Design review of a minibinder against CysO

An isoleucine in the C-terminal tail of the sulfur carrier protein CysO marked the site for this 90-residue minibinder. In the starting design, helices 1 and 3 met that isoleucine, helix 2 covered a patch of prolines and a phenylalanine, and helix 3 also lay across the target's strands. All structures and binding effects described here were computed from modelled interfaces, and none was measured.

Target sequence: MPVKIYLPTPLRQYADGHDIVEVEARTVGEALQNLASKFTGLRKQIFTETGGVRSFVNIFVNDEDIRHLQGQETVLKEGDTIYIIPSIAGGSYD

Starting design: PPDNRELMNPEMREYADLLDEVLDLLYALARSPKVRSPKDRAGLEMVLEFARSYHEDLLANPAAFFIPKRDRVYMKVLREDKRRKRRILR

Each step was made from the best design so far and compared with it.

Step 1. F50S and I88K were made together. Binder F50, in helix 2, had rested on target P8, P10 and P86, and the binder's own I88, in helix 3, on target Y93. In this binder, the pair sharply reduced predicted binding. The variant could not be placed reliably. Stripping an aromatic ring from the prolines was a plausible cause, but neither mutation was tested alone.

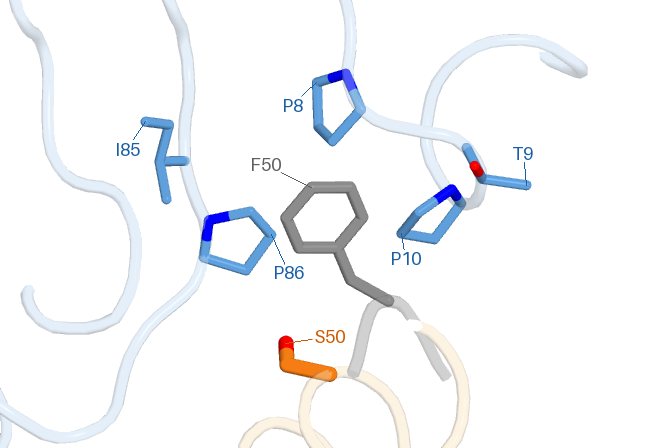
F50S overlaid on the earlier pose by target P8, P10 and P86, with the old side chain gray, the new one orange and target residues blue. In every panel, a dashed line is a polar contact in that particular model; the discussion ignores those that don't recur across predictions.

Step 2. E80L replaced a helix 3 glutamate that had touched A89 in the target's tail. Introducing it greatly decreased the binder's predicted affinity. No dependable bound arrangement emerged, and the modest original contact did not explain so large a loss.

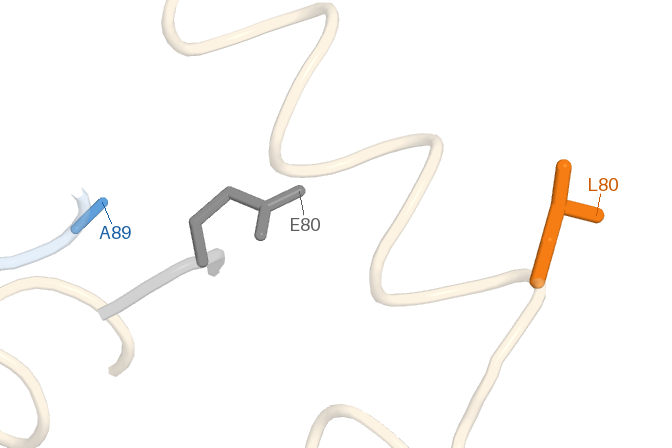
E80L overlaid on the earlier pose beside target A89.

Step 3. D81L removed a helix 3 aspartate that had lain against target S87 and I88 and hydrogen-bonded to the backbone of I88 and A89. In a word, the prediction was worse, and by a wide margin. The binder's position became uncertain. A leucine side chain cannot form hydrogen bonds, and the starting design may have had too little other hold on the tail to compensate.

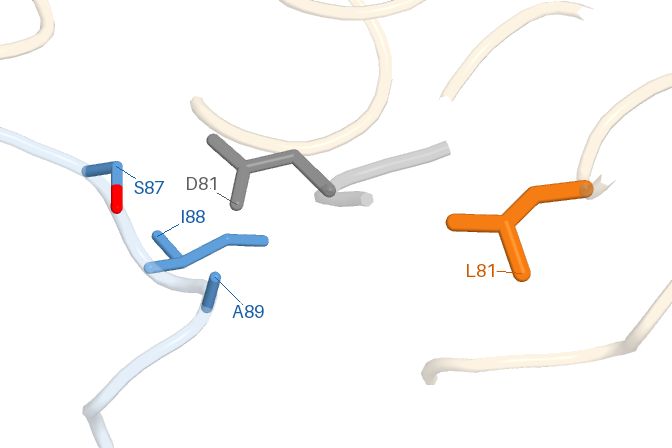
D81L overlaid on the earlier pose with target S87, I88 and A89.

Step 4. G43S added a small side chain to helix 2, where glycine had only grazed target F56. In this binder, the mutation strongly reduced modelled binding. With no trustworthy complex to inspect, one possible reading was that the helix passed too close to the target to accommodate a side chain here.

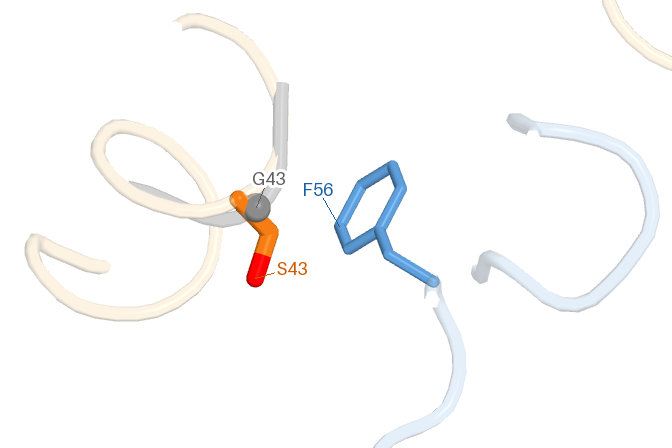
G43S overlaid on the earlier pose next to target F56.

Step 5. V73S changed a helix 3 valine seated on target F60, D63 and I85. Introducing serine cut the expected affinity severely. The model did not settle on a convincing placement, probably because a small polar group made a poor cover for the hydrophobic face of the target's strands.

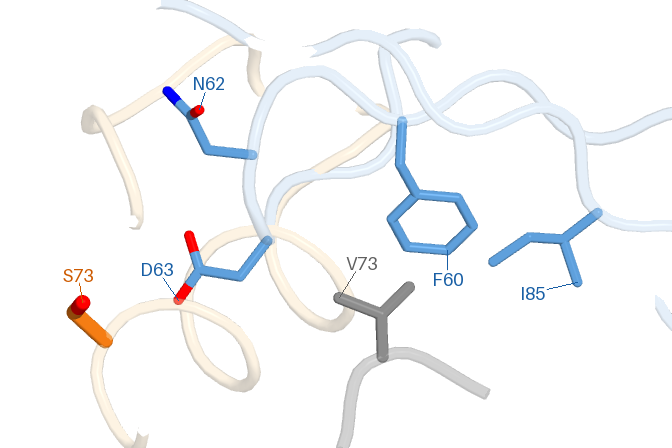
V73S overlaid on the earlier pose among target F60, D63 and I85.

Step 6. D40V and V77T came as a pair. Binder D40, in helix 2, had leaned on target F56, while V77, in helix 3, had covered target F60, I85 and S87. The computed verdict was, in short, far worse. The new contacts could not be read with confidence. Threonine may have brought an unwelcome hydroxyl to a largely nonpolar surface, although D40V could equally have been responsible.

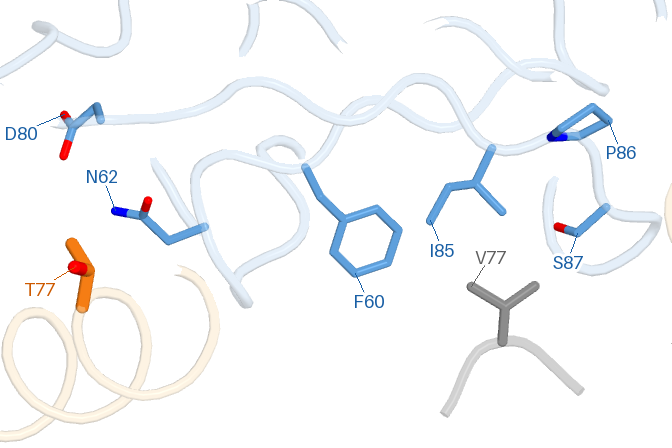
V77T overlaid on the earlier pose near target F60, I85 and S87.

Step 7. G43L and R84F altered the binder glycine beside target F56 and a helix 3 arginine that had touched target A89. In this binder, they greatly reduced predicted binding, so the starting design remained the best design so far. No reliable geometry resulted. Crowding at position 43 would fit both this step and G43S, but the part played by R84F was unknown.

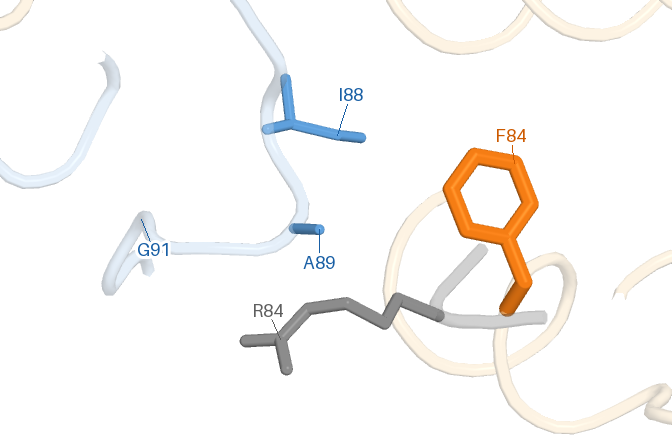
R84F overlaid on the earlier pose with target I88, A89 and G91.

Step 8. K85A shortened a helix 3 lysine that had made no consistent contact with the target. Introducing it greatly increased predicted affinity, and it was carried forward. The alanine only brushed target I88, but binder D40 now touched target G91 and hydrogen-bonded to the S92 backbone, and binder V47 reached target I88. Hydrogen bonds from binder R70 to target Y6 and from binder D81 to the target's A89 backbone disappeared. Removing a long, charged side chain may have let the tail settle against the binder.

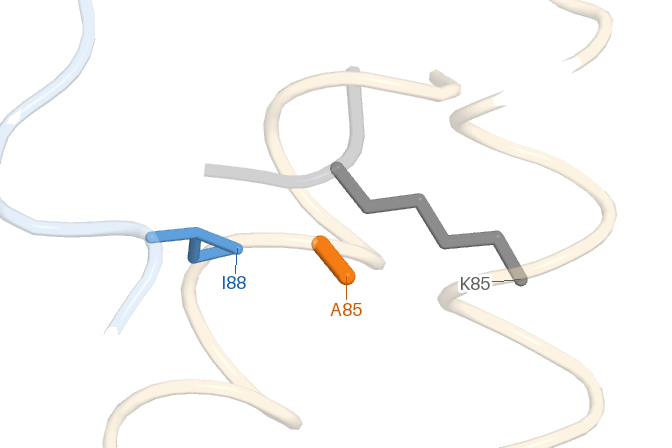
K85A beside target I88.

Step 9. D81L was tried again, now alongside A85. The aspartate had contacted target S87 and I88, hydrogen-bonding to the former and to the backbone of the latter. The word for this prediction was neutral, and the mutation was not kept. Leucine lay against target I88. Binder K39 and M46 gained target F56, and M46 also reached L11, while binder D40 left F56 and binder V47 left target I88. The contrast with step 3 suggested that K85A had made the aspartate's hydrogen bonds dispensable.

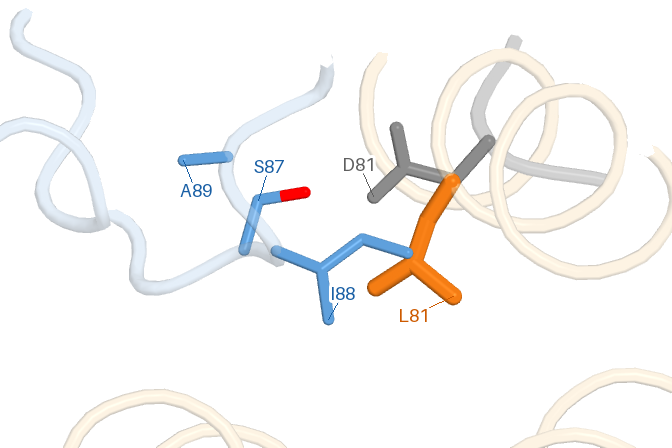
D81L with target S87, I88 and A89.

Step 10. R36H changed a binder loop residue that had made only glancing contact with D94, the target's last residue. In this binder, it did not appreciably alter computed binding and was set aside. Histidine formed a hydrogen bond to D94, but a bond to a presumably mobile, solvent-exposed chain end may have been worth little.

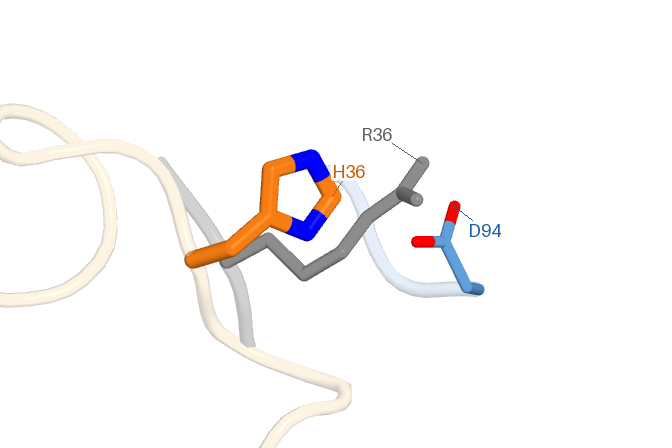
R36H next to target D94.

Step 11. D81Y put an aromatic ring in place of the aspartate bonded to target S87 and the I88 backbone. Introducing it left predicted affinity about the same, and the aspartate stayed. Tyrosine rested on target P86 and I88 and hydrogen-bonded to the P86 backbone. Binder K39 and M46 made the same gains as in step 9, while binder D40 lost target F56, G91 and S92. The gains and losses may simply have cancelled.

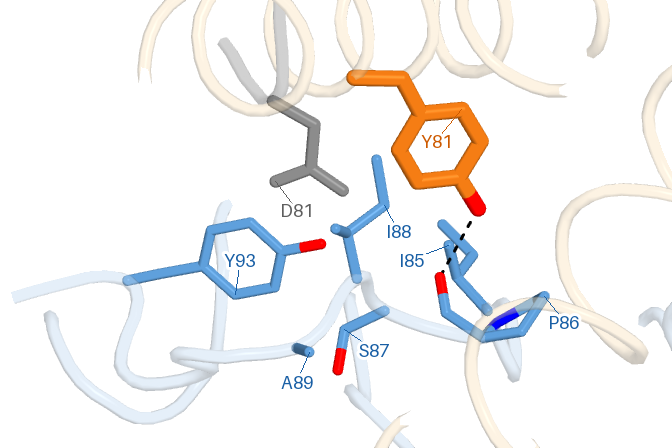
D81Y among target P86, S87 and I88.

Step 12. R70E reversed the charge of a helix 3 residue lying on target Y6 and Y83. Summed up in a word, the modelled effect was neutral, and arginine was retained. Glutamate touched the same tyrosines, and binder D40 lost target G91. Although target R12 was nearby, packing against the rings apparently mattered more here than charge.

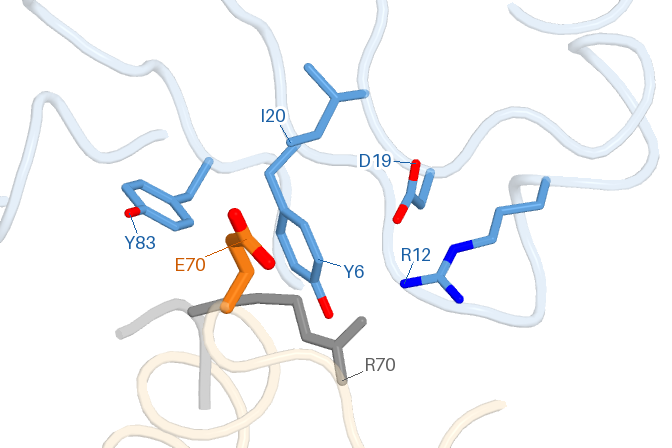
R70E with target Y6, R12 and Y83.

Step 13. K39E reversed a charge in helix 2, where lysine had by then only skimmed target S55 and F56. In this binder, the mutation boosted predicted binding and joined the best design so far. Glutamate formed a salt bridge with target R54 and settled on F56, which binder D40 released. Binder M46 added target L11 and F56, and binder K76 formed a salt bridge with target D63. Attraction to R54 probably helped seat helix 2 on the neighbouring hydrophobic patch.

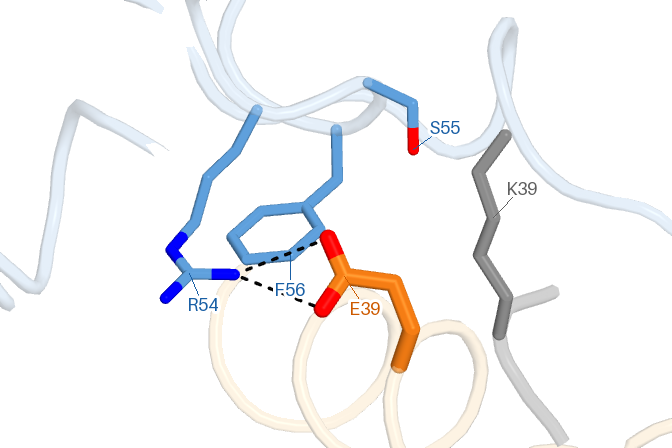
K39E with target R54, S55 and F56.

Step 14. E49P and I88M were combined. Binder E49, in helix 2, had touched target P10, and binder I88 had touched target Y93. Introducing the pair steeply decreased expected affinity, and both were dropped. Methionine still met Y93, whereas proline held no lasting contact. Binder A42 gained target F56, but binder K34 lost target D94, and binder D40 lost target G91 and S92. Proline, which lacks the backbone hydrogen needed for helical bonding, was the likelier culprit, though its effect was not isolated.

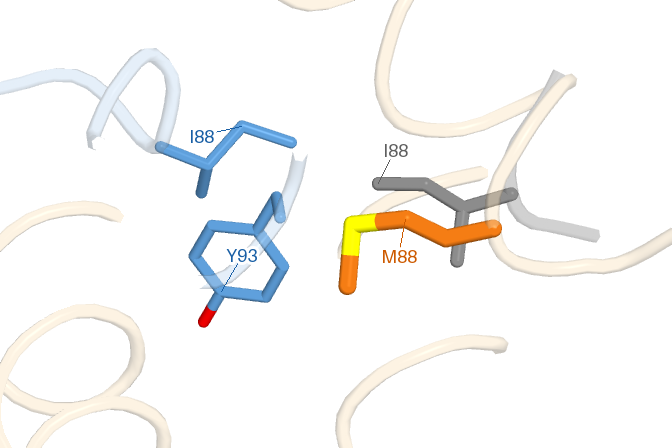
Binder I88M near target I88 and Y93.

Step 15. Y54Q and D81S changed a helix 2 tyrosine with no persistent target contact and the aspartate that had held target S87 and I88. In a word, the prediction was better, and both were carried forward. Glutamine also stayed off the target, while serine kept the packing and backbone hydrogen bond with target I88. Binder L26 and L29 closed onto that isoleucine, and binder D40 gained a hydrogen bond to target S92 while losing G91. Binder K34 and R36 let go of target D94. The smaller serine may have allowed the tail nearer to helix 1, but the credit belonged to the pair.

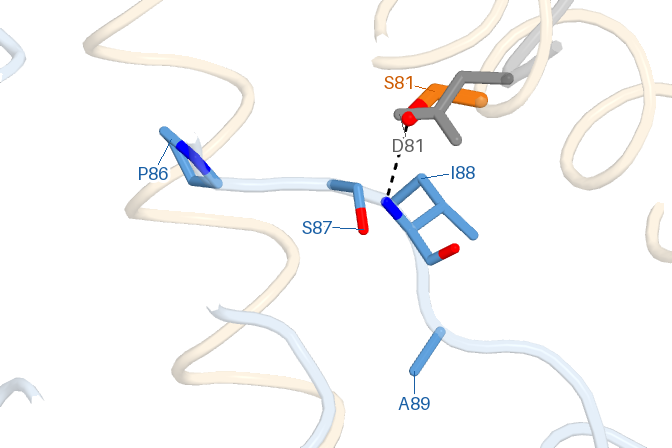
D81S with target P86, S87, I88 and A89.

Step 16. M46W enlarged a helix 2 methionine nestled among target P10, L11, F56 and P86. In this binder, it reduced modelled binding and was not adopted. Tryptophan kept those partners and added target V57. However, binder L29 lost target I88, and binder D40 lost its hydrogen bonds to target S92 and Y93. The rigid ring may have shifted the binder enough to loosen its hold on the tail.

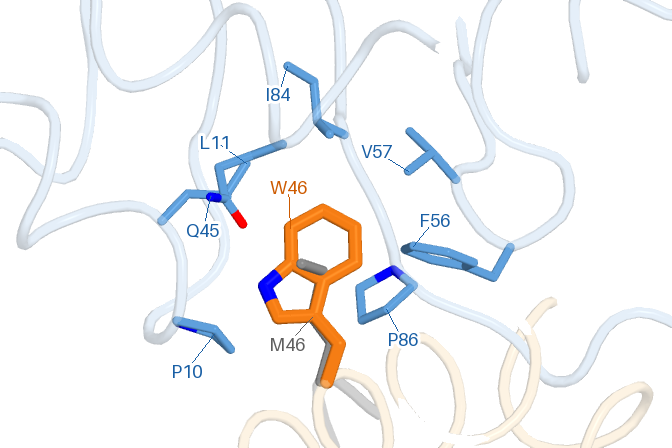
M46W among target P10, L11, F56, V57 and P86.

Step 17. L29V shortened a helix 1 leucine that had pressed on target I88. Introducing valine left computed affinity essentially unchanged, and leucine was kept. Valine no longer reached the target consistently, which suggested that the other side chains around target I88 were sufficient.

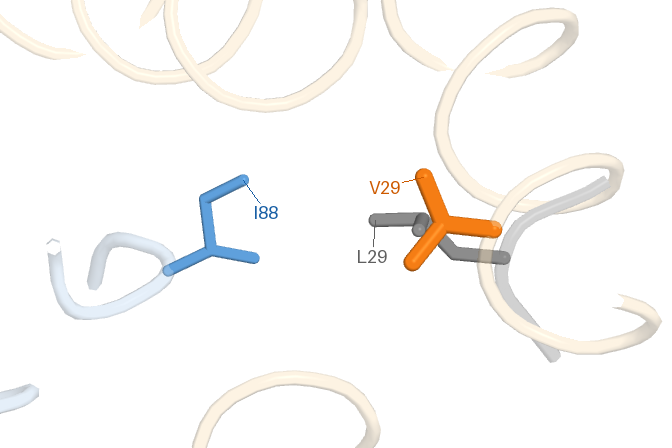
L29V beside target I88.

The best design overall came from step 15. It carried K39E, Y54Q, D81S and K85A, had a confidently modelled interface, and ranked far above the start in predicted binding.

Final design: PPDNRELMNPEMREYADLLDEVLDLLYALARSPKVRSPEDRAGLEMVLEFARSQHEDLLANPAAFFIPKRDRVYMKVLRESKRRARRILR

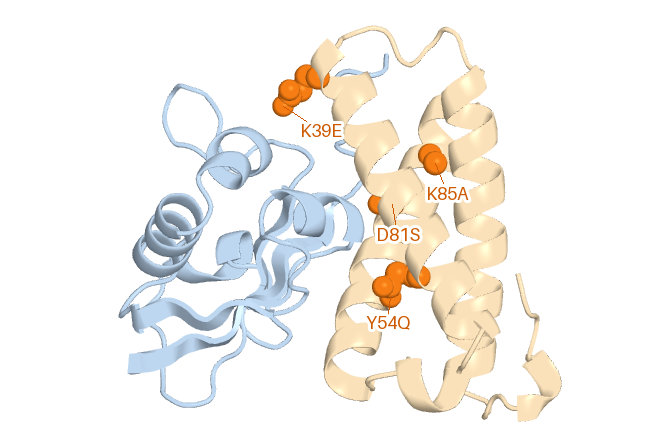
The final complex, with the target pale blue, the binder pale orange and side chains that differ from the start as orange spheres.

The predictions favored a binder that covered two hydrophobic surfaces while cradling the target's tail. On helix 2, flexible M46 and aromatic F50 covered the patch formed by target P8, P10, L11, F56 and P86, and an acidic residue at 39 paired with target R54. On helix 3, the compact, nonpolar V73 and V77 covered the strand face around target F60 and I85. Near target I88, the favored arrangement was alanine at 85, leucines from helix 1, and a small hydrogen-bonding serine at 81, tested only with Y54Q. Binder D40 held target S92 and Y93 farther along the tail.

The predictions argued against serine at 43 or 73, tryptophan at 46, leucine at 80 and lysine at 85. Serine at 50 and proline at 49 were also suspect, although each was tried only in a pair. Positions 29, 36 and 70 tolerated the mutations tried, and position 81 accepted leucine only once A85 was present. Overall, the models favored leaving room for the tail over adding bulk for extra contact.